# Substitutions in a minibinder against a DUF1642 domain-containing protein

The target was a DUF1642 domain-containing protein from *Vagococcus fluvialis*.

Target sequence: MRIDDENKVVVPDFVAEWYEKTNTSYILGKMLELLEKSDDKRIAEWRWSCKGRMNNGLGNSQEVIAKMMMFGYTIEQPKKYYWRKKKEYLAWFEDRSYTYLNFDKFNEKVMITNATGLKNFTVLFTETEAHDLLKGDFDKFEKVECE

Starting binder, the first template: SKEAAEFDKFLKKYKRFKKQKEEAKEEFRDFLKDVDEMLRRMPDDQRRDFEKEAQRTTRFFRDVLGIFGRMLDELAALL

Folding the sequences together gives this model.
Amino acid sequence: MRIDDENKVVVPDFVAEWYEKTNTSYILGKMLELLEKSDDKRIAEWRWSCKGRMNNGLGNSQEVIAKMMMFGYTIEQPKKYYWRKKKEYLAWFEDRSYTYLNFDKFNEKVMITNATGLKNFTVLFTETEAHDLLKGDFDKFEKVECE
Amino acid sequence: SKEAAEFDKFLKKYKRFKKQKEEAKEEFRDFLKDVDEMLRRMPDDQRRDFEKEAQRTTRFFRDVLGIFGRMLDELAALL
């Protein structure tokens, strides 16, 4: 019976933050009232965005909060990708399989090489992480789905 | 056993939310009584705005009770 692990709802980090700060009573009815009345802009936008599945965004967000209380939650992770040079930016001598973004965690430096992912090397990055590491070169790279 | 502990955890959750549902039903009943009393004493020029707010609150209570029903059904299915 592994219900909590398999049935945990995935929520944005700001929803989890609001939930933990707000759920002091562990009373579902109170939590749903506070959700409806919240003036937090990110919470308001989130509960509105949830309506697409249920005709009523408030109703769908209410069910998410209830599931958070009942089964727990995990925080949504931004999707990570490989990042490699775009074809139009390859020199004639470059092997594309060696143009992937890497970060050496031990030496704290960026490297451009293959996507092998050695023990101390990170090879998967969110768009924000890749942008921060590549800086002005970011536009020369493309995301590649990991499988 | 781990299985017995997990069953007890779900049973406690079920009882907790069932109690909360009953409390919400009582609050809804009291709200409806208050609305009825207020409408009998309310001037005609204020009635429309009051009924609009009361309808919003009624919808909120119905949504809450619906969620309790579905949540309790999900917990019961595990028992």

All structures and binding outcomes here were predicted from modelled target–binder complexes, and none was measured.

## Alanine 24 to phenylalanine, phenylalanine 31 to tyrosine, glutamate 74 to isoleucine

The predicted consequence of these substitutions for complex formation was a large loss. Binder Ala24 and Phe31, on helix 1, had made no lasting target contact, and Glu74, on helix 2, had only grazed target Lys67 and Phe71. The variant could not be placed reliably, and those sparse contacts did not explain why.

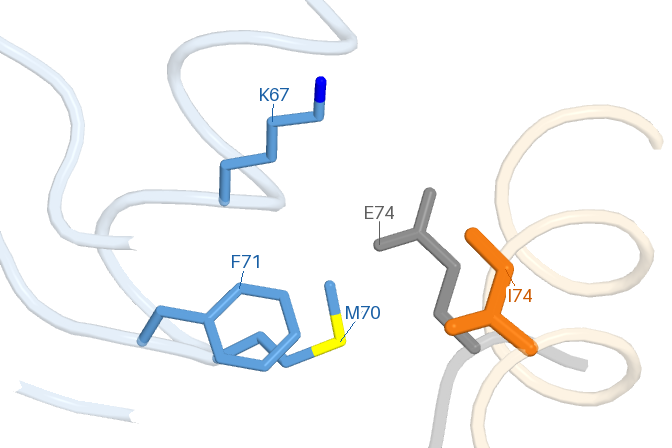
Glutamate 74 to isoleucine on the template's pose, with the old side chain gray, the new one orange, and target Lys67, Met70 and Phe71 blue. Throughout, dashed lines are the polar contacts of just the one model drawn; the discussion ignores those that don't recur across predictions.

## Phenylalanine 17 to leucine, lysine 33 to arginine, lysine 52 to arginine

With these substitutions tried, binding dropped sharply, per model. Binder Phe17 had rested against target Leu28, Met69 and Met70, while neither lysine had engaged the target. Each replacement preserved hydrophobicity or charge, and without a dependable pose the cause stayed open.

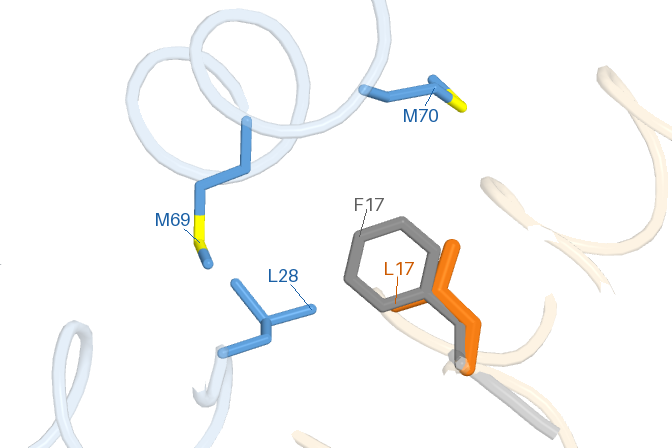
Phenylalanine 17 to leucine, overlaid on the template beside target Leu28, Met69 and Met70.

## Glutamate 6 to leucine, glutamate 74 to serine, leucine 78 to glutamine

Computed against the template, this variant was strongly negative for binding. Both binder glutamates had been marginal contacts, but Leu78 had leaned on target Phe71. A polar amide may have suited that ring poorly, although no trustworthy complex emerged to show it.

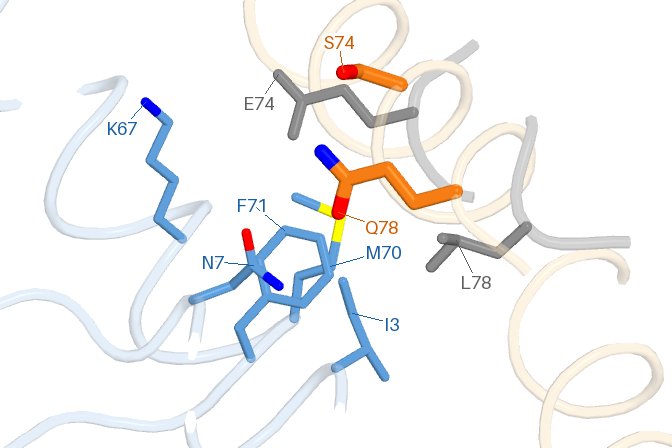
Leucine 78 to glutamine and glutamate 74 to serine, overlaid near target Ile3, Lys67 and Phe71.

## Lysine 9 to glycine, phenylalanine 60 to tyrosine, glutamate 74 to aspartate

The modelled effect on complex formation was a heavy loss, with the pose left uncertain. Binder Phe60 had lain against target Leu32 and Glu33, while the other two residues had been peripheral. The added hydroxyl may have fitted badly, or flexible glycine may have weakened helix 1.

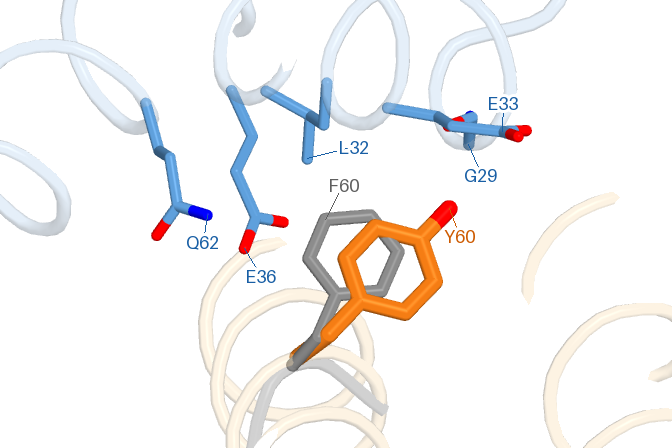
Phenylalanine 60 to tyrosine on the template's pose, near target Leu32, Glu33 and Glu36.

## Phenylalanine 10 to serine, isoleucine 67 to glutamine, methionine 71 to valine

When this set was tried, predicted binding fell steeply. Binder Phe10 had met target Ile3, Ile67 had met target Gln62, and Met71 had covered target Ala66 and Met70. Smaller or more polar side chains probably removed too much nonpolar packing, and no reliable placement remained.

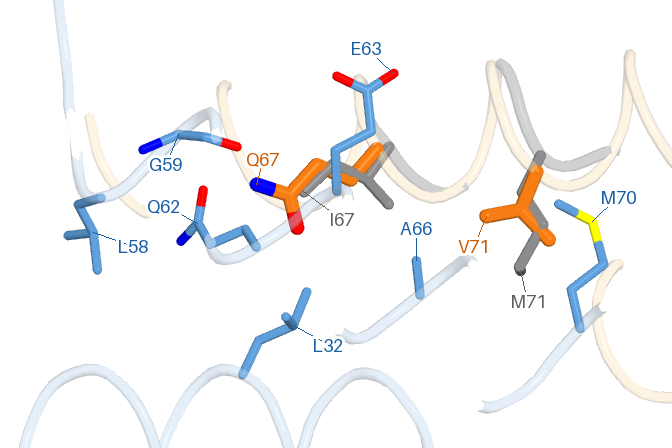
Isoleucine 67 to glutamine and methionine 71 to valine, overlaid near target Gln62, Ala66 and Met70.

## Phenylalanine 17 to leucine, alanine 24 to phenylalanine, leucine 32 to lysine

The computed outcome relative to the template was strongly positive for binding. Binder Leu17 kept target Leu28 and Met70 but gave up Met69. Binder Phe24 newly reached target Gly29, whose lack of a side chain can let a ring approach the backbone. Binder position 32 stayed out of contact. Two like-charge pairs also appeared: binder Glu6 near target Asp4, and binder Glu74 near target Glu63.

Leu17 and Phe24 had each occurred in a losing variant, so they may have worked together, or their earlier companions may have been harmful. This variant became the template, carrying all three substitutions forward.

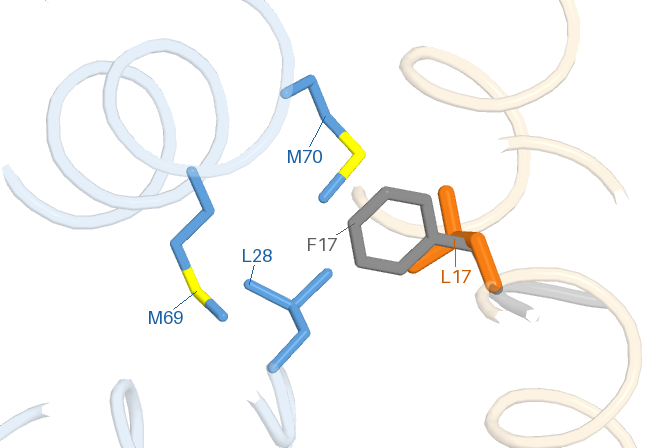
Phenylalanine 17 to leucine beside target Leu28, Met69 and Met70.

## Aspartate 63 to asparagine, leucine 75 to glutamine, leucine 78 to phenylalanine

For complex formation, the prediction was a large loss. Binder Leu75 had contacted target Met70 and Phe71, with binder Leu78 sharing that ring and Asp63 contributing little. The new pose was unreliable, but glutamine plausibly disrupted this hydrophobic cluster.

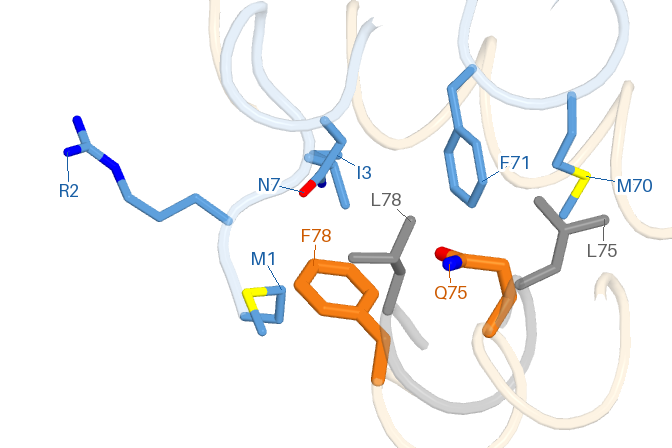
Leucine 78 to phenylalanine and leucine 75 to glutamine near target Ile3, Met70 and Phe71.

## Valine 64 to tyrosine, isoleucine 67 to leucine, methionine 71 to glutamate

These substitutions were tried, and modelled binding dropped far below the template's. Binder Val64 and Ile67 had shared target Leu32, and Met71 had nestled among target Glu63, Ala66, Lys67 and Met70. No convincing complex formed, perhaps because tyrosine crowded the interface or a partly buried carboxylate was costly.

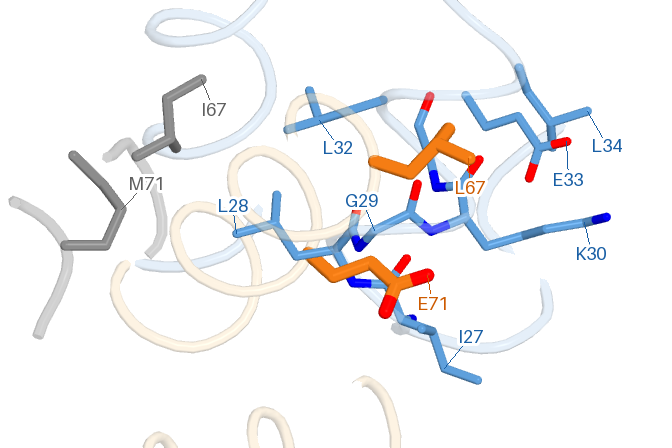
Methionine 71 to glutamate and isoleucine 67 to leucine on the template's pose, with target Leu28, Gly29 and Leu32.

## Arginine 16 to glutamine, aspartate 63 to glutamate, leucine 78 to tryptophan

Compared with the template, computed binding was essentially flat. Binder Trp78 retained target Phe71 and added Ile3 and Asn7. However, binder Glu63 approached the like-charged target Glu36, Gln16 lost a faint contact with target Tyr26, and Phe10 left target Asp4. Gains and costs may have cancelled, and the template was kept.

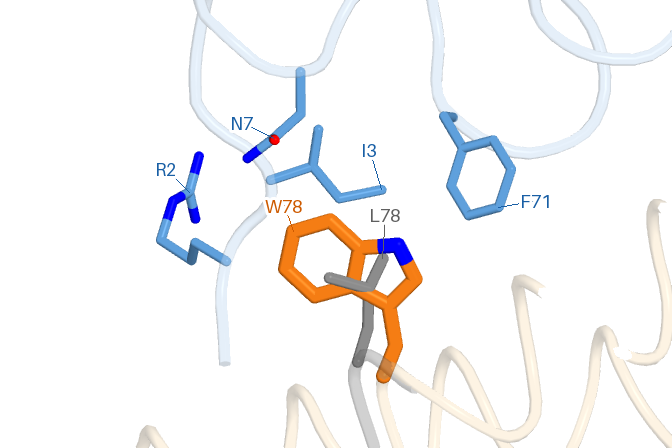
Leucine 78 to tryptophan beside target Arg2, Ile3, Asn7 and Phe71.

## Glutamine 20 to glutamate, phenylalanine 24 to glutamine, arginine 59 to tyrosine

The expected consequence for complex formation was a major loss, without a credible pose. Binder Gln20 had hydrogen-bonded to the backbone of target Tyr26 and Leu28, and glutamate lacks its amide donor. That change, or removing the ring from target Gly29, could have been responsible. Binder Arg59 had held no steady contact.

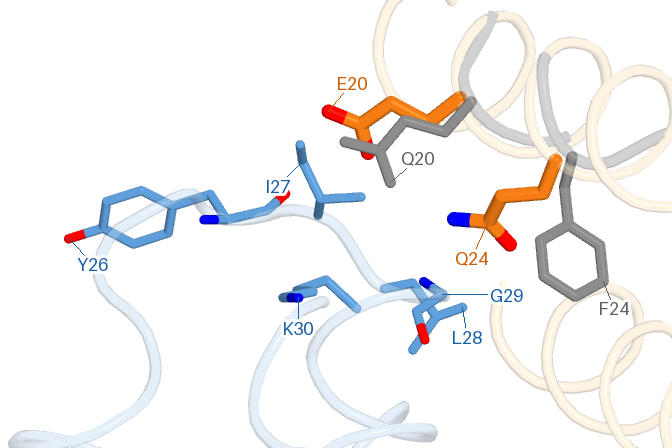
Glutamine 20 to glutamate and phenylalanine 24 to glutamine, overlaid along target Tyr26 through Lys30.

## Arginine 59 to glutamine, arginine 70 to methionine, leucine 75 to phenylalanine

With this combination tried, binding declined greatly, per model. Binder Arg70 had formed a salt bridge with target Glu63, which neutral methionine could not replace. The ring at binder position 75 might also have crowded target Met70 and Phe71, though the pose was too doubtful to tell.

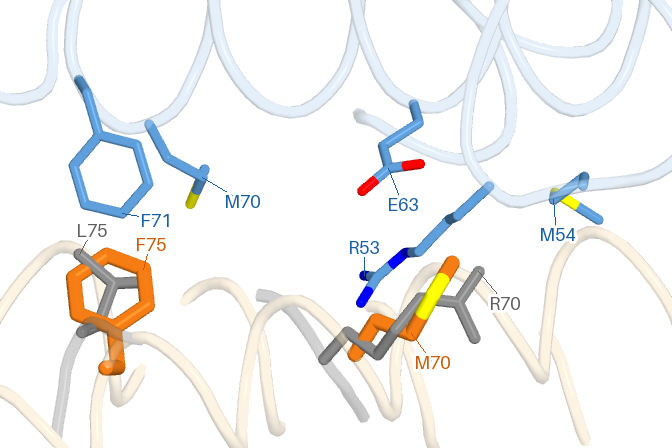
Leucine 75 to phenylalanine and arginine 70 to methionine near target Glu63, Met70 and Phe71.

## Phenylalanine 60 to histidine, glutamate 74 to tyrosine, leucine 78 to tyrosine

Set against the template, the computed result was markedly negative for binding. Binder Phe60 had spanned target Leu32, Glu33 and Glu36, which the smaller, more polar histidine may have covered poorly. Both tyrosines replaced residues touching target Phe71, but their own contacts were unresolved.

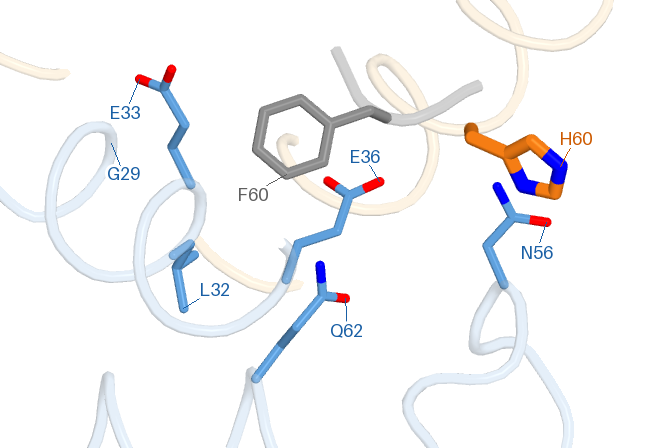
Phenylalanine 60 to histidine, overlaid near target Leu32, Glu33 and Glu36.

## Phenylalanine 60 to leucine, arginine 70 to tyrosine, leucine 75 to tyrosine

Complex formation suffered a large predicted loss. The binder gave up its ring against target Leu32 and its positive charge opposite target Glu63, and added bulk where it had met target Met70 and Phe71. Any of these could have left the variant without a settled pose.

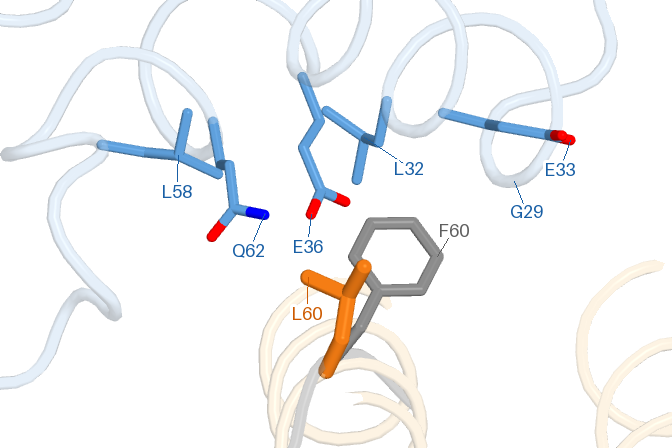
Phenylalanine 60 to leucine on the template's pose, near target Leu32, Glu33 and Glu36.

## Glutamate 6 to arginine, lysine 13 to valine, isoleucine 67 to methionine

Trying these substitutions sent modelled binding sharply down and left the placement uncertain. Binder Arg6 could in principle have complemented target Asp4, but valine could not reproduce binder Lys13's hydrogen bonds to the backbone of target Met69 and Met70. Binder Met67 may also have fitted target Leu32 and Gln62 less well than branched isoleucine.

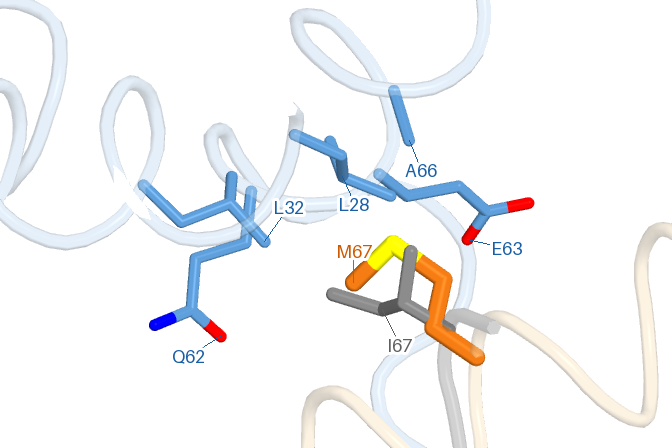
Isoleucine 67 to methionine near target Leu28, Leu32 and Gln62.

## Phenylalanine 10 to tyrosine, valine 64 to phenylalanine, glutamate 74 to arginine

The computed comparison with the template was strongly unfavorable for binding, and gave no dependable pose. Binder Phe10 and Glu74 had both touched target Phe71, and Val64 had abutted target Leu32. Another loss with an aromatic residue at position 64 suggested limited room, although neither variant isolated that change.

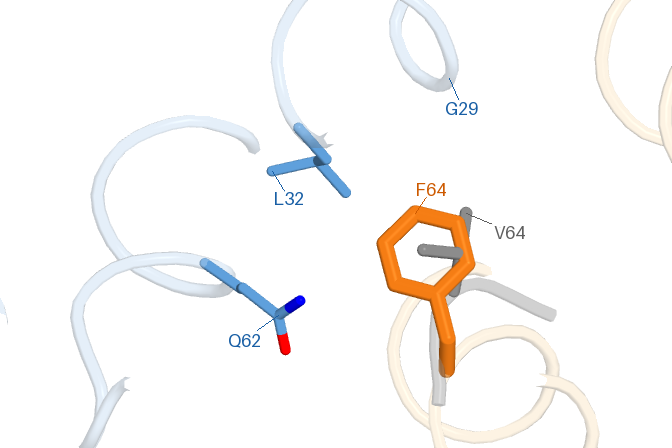
Valine 64 to phenylalanine, overlaid near target Gly29, Leu32 and Gln62.

## Glutamate 3 to aspartate, phenylalanine 68 to leucine, methionine 71 to phenylalanine

The modelled consequence for complex formation was a severe loss. Binder Phe68 had pressed on target Leu28, whereas Glu3 had merely brushed target Met1. Leucine may have fallen short, or a rigid ring may have misfitted the site of flexible binder Met71. The pose was too uncertain to decide.

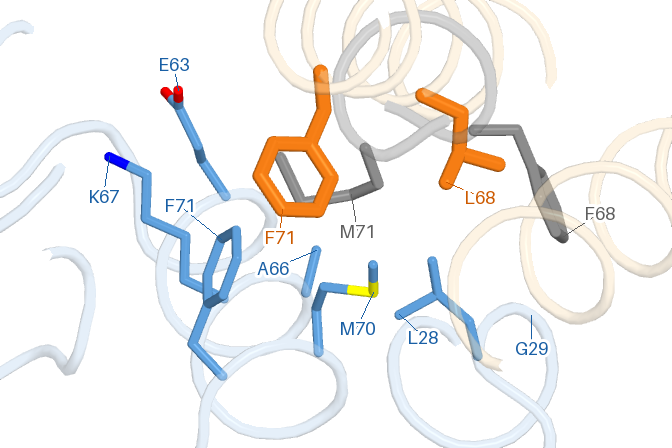
Methionine 71 to phenylalanine and phenylalanine 68 to leucine near target Leu28, Ala66 and Met70.

## Phenylalanine 10 to valine, glutamate 22 to valine, valine 64 to serine

With these substitutions tried, binding rose, per model. Binder Val10 sat against target Ile3, where phenylalanine had touched target Asp4 and Phe71. Binder Ser64 only skimmed target Leu32, and position 22 remained out of contact.

Elsewhere, binder Glu6 traded its proximity to target Asp4 for a hydrogen bond to the target's Ile3 backbone, and binder Phe68 gained target Gly29. Binder Lys13 and Leu75 lost their packing against target Met70. Smaller side chains may have let the helices settle more favorably, but no single substitution could be credited. This variant became the template.

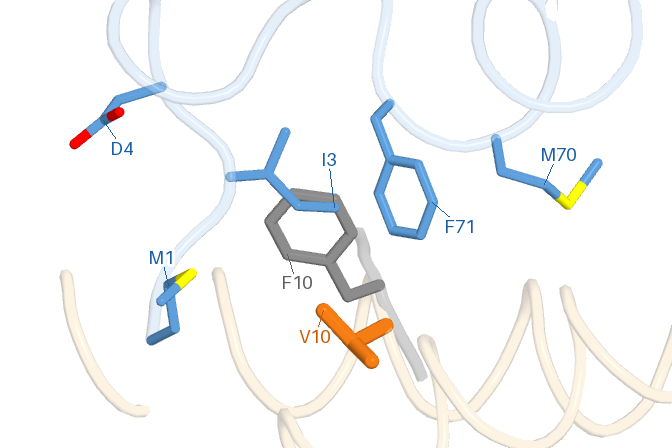
Phenylalanine 10 to valine beside target Ile3, Asp4 and Phe71.

## Lysine 33 to arginine, aspartate 36 to lysine, arginine 48 to aspartate

Computed against the template, binding was about level. None of these binder positions held a steady target contact before or after, which probably explained why even charge reversals were tolerated. The substitutions were not carried forward.

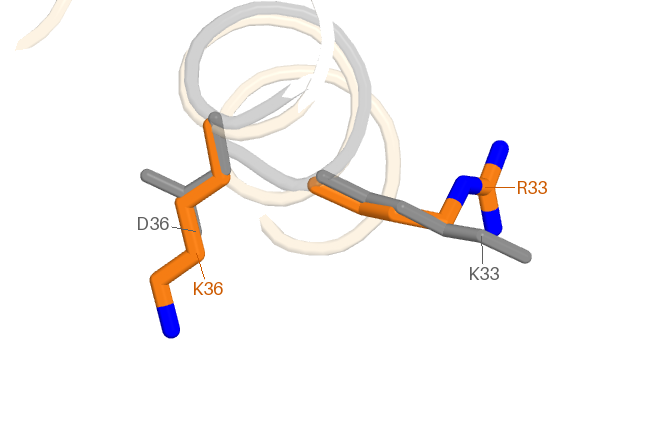
Lysine 33 to arginine and aspartate 36 to lysine, with no target residue near enough to draw.

## The final design and what the target favored

The best design carried Val10, Leu17, Val22, Phe24, Lys32 and Ser64. Its predicted binding was far better than the starting binder's, and its interface was modelled with confidence.

Final sequence: SKEAAEFDKVLKKYKRLKKQKVEFKEEFRDFKKDVDEMLRRMPDDQRRDFEKEAQRTTRFFRDSLGIFGRMLDELAALL

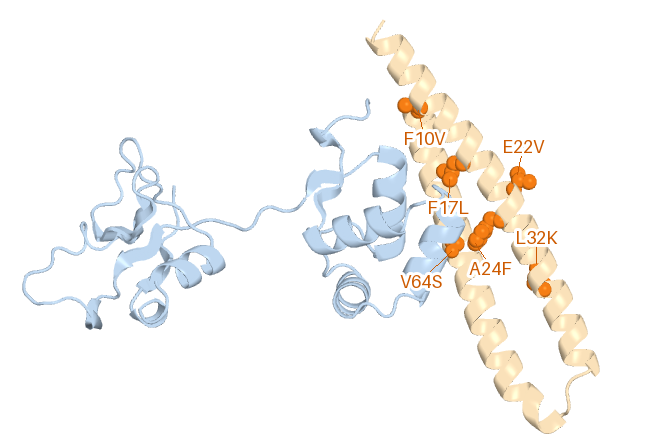
The whole final complex, with the target pale blue, the binder pale orange and side chains differing from the start as orange spheres.

The predictions favored a largely hydrophobic face across two helices. On binder helix 1, this meant aliphatic Val10 against target Ile3, Leu17 against target Leu28 and Met70, and aromatic Phe24 over target Gly29. On helix 2, binder Phe60 and Ile67 covered target Leu32, Phe68 met target Leu28 and Gly29, flexible Met71 lay against target Ala66 and Met70, and Leu75 and Leu78 shared target Phe71. Tryptophan appeared tolerable at position 78.

The favored polar anchors were hydrogen-bond donors at binder Lys13 and Gln20, directed at the target backbone, and a positive charge at Arg70, opposite target Glu63. Binder Glu6 added a backbone hydrogen bond, and Glu74 paired with target Lys67 despite lying near target Glu63.

The predictions disfavored variants that removed those anchors, put aromatic bulk at binder position 64, or replaced binder Phe60, Ile67, Met71 or Leu75. Because substitutions always came in groups, each positional preference remained an inference.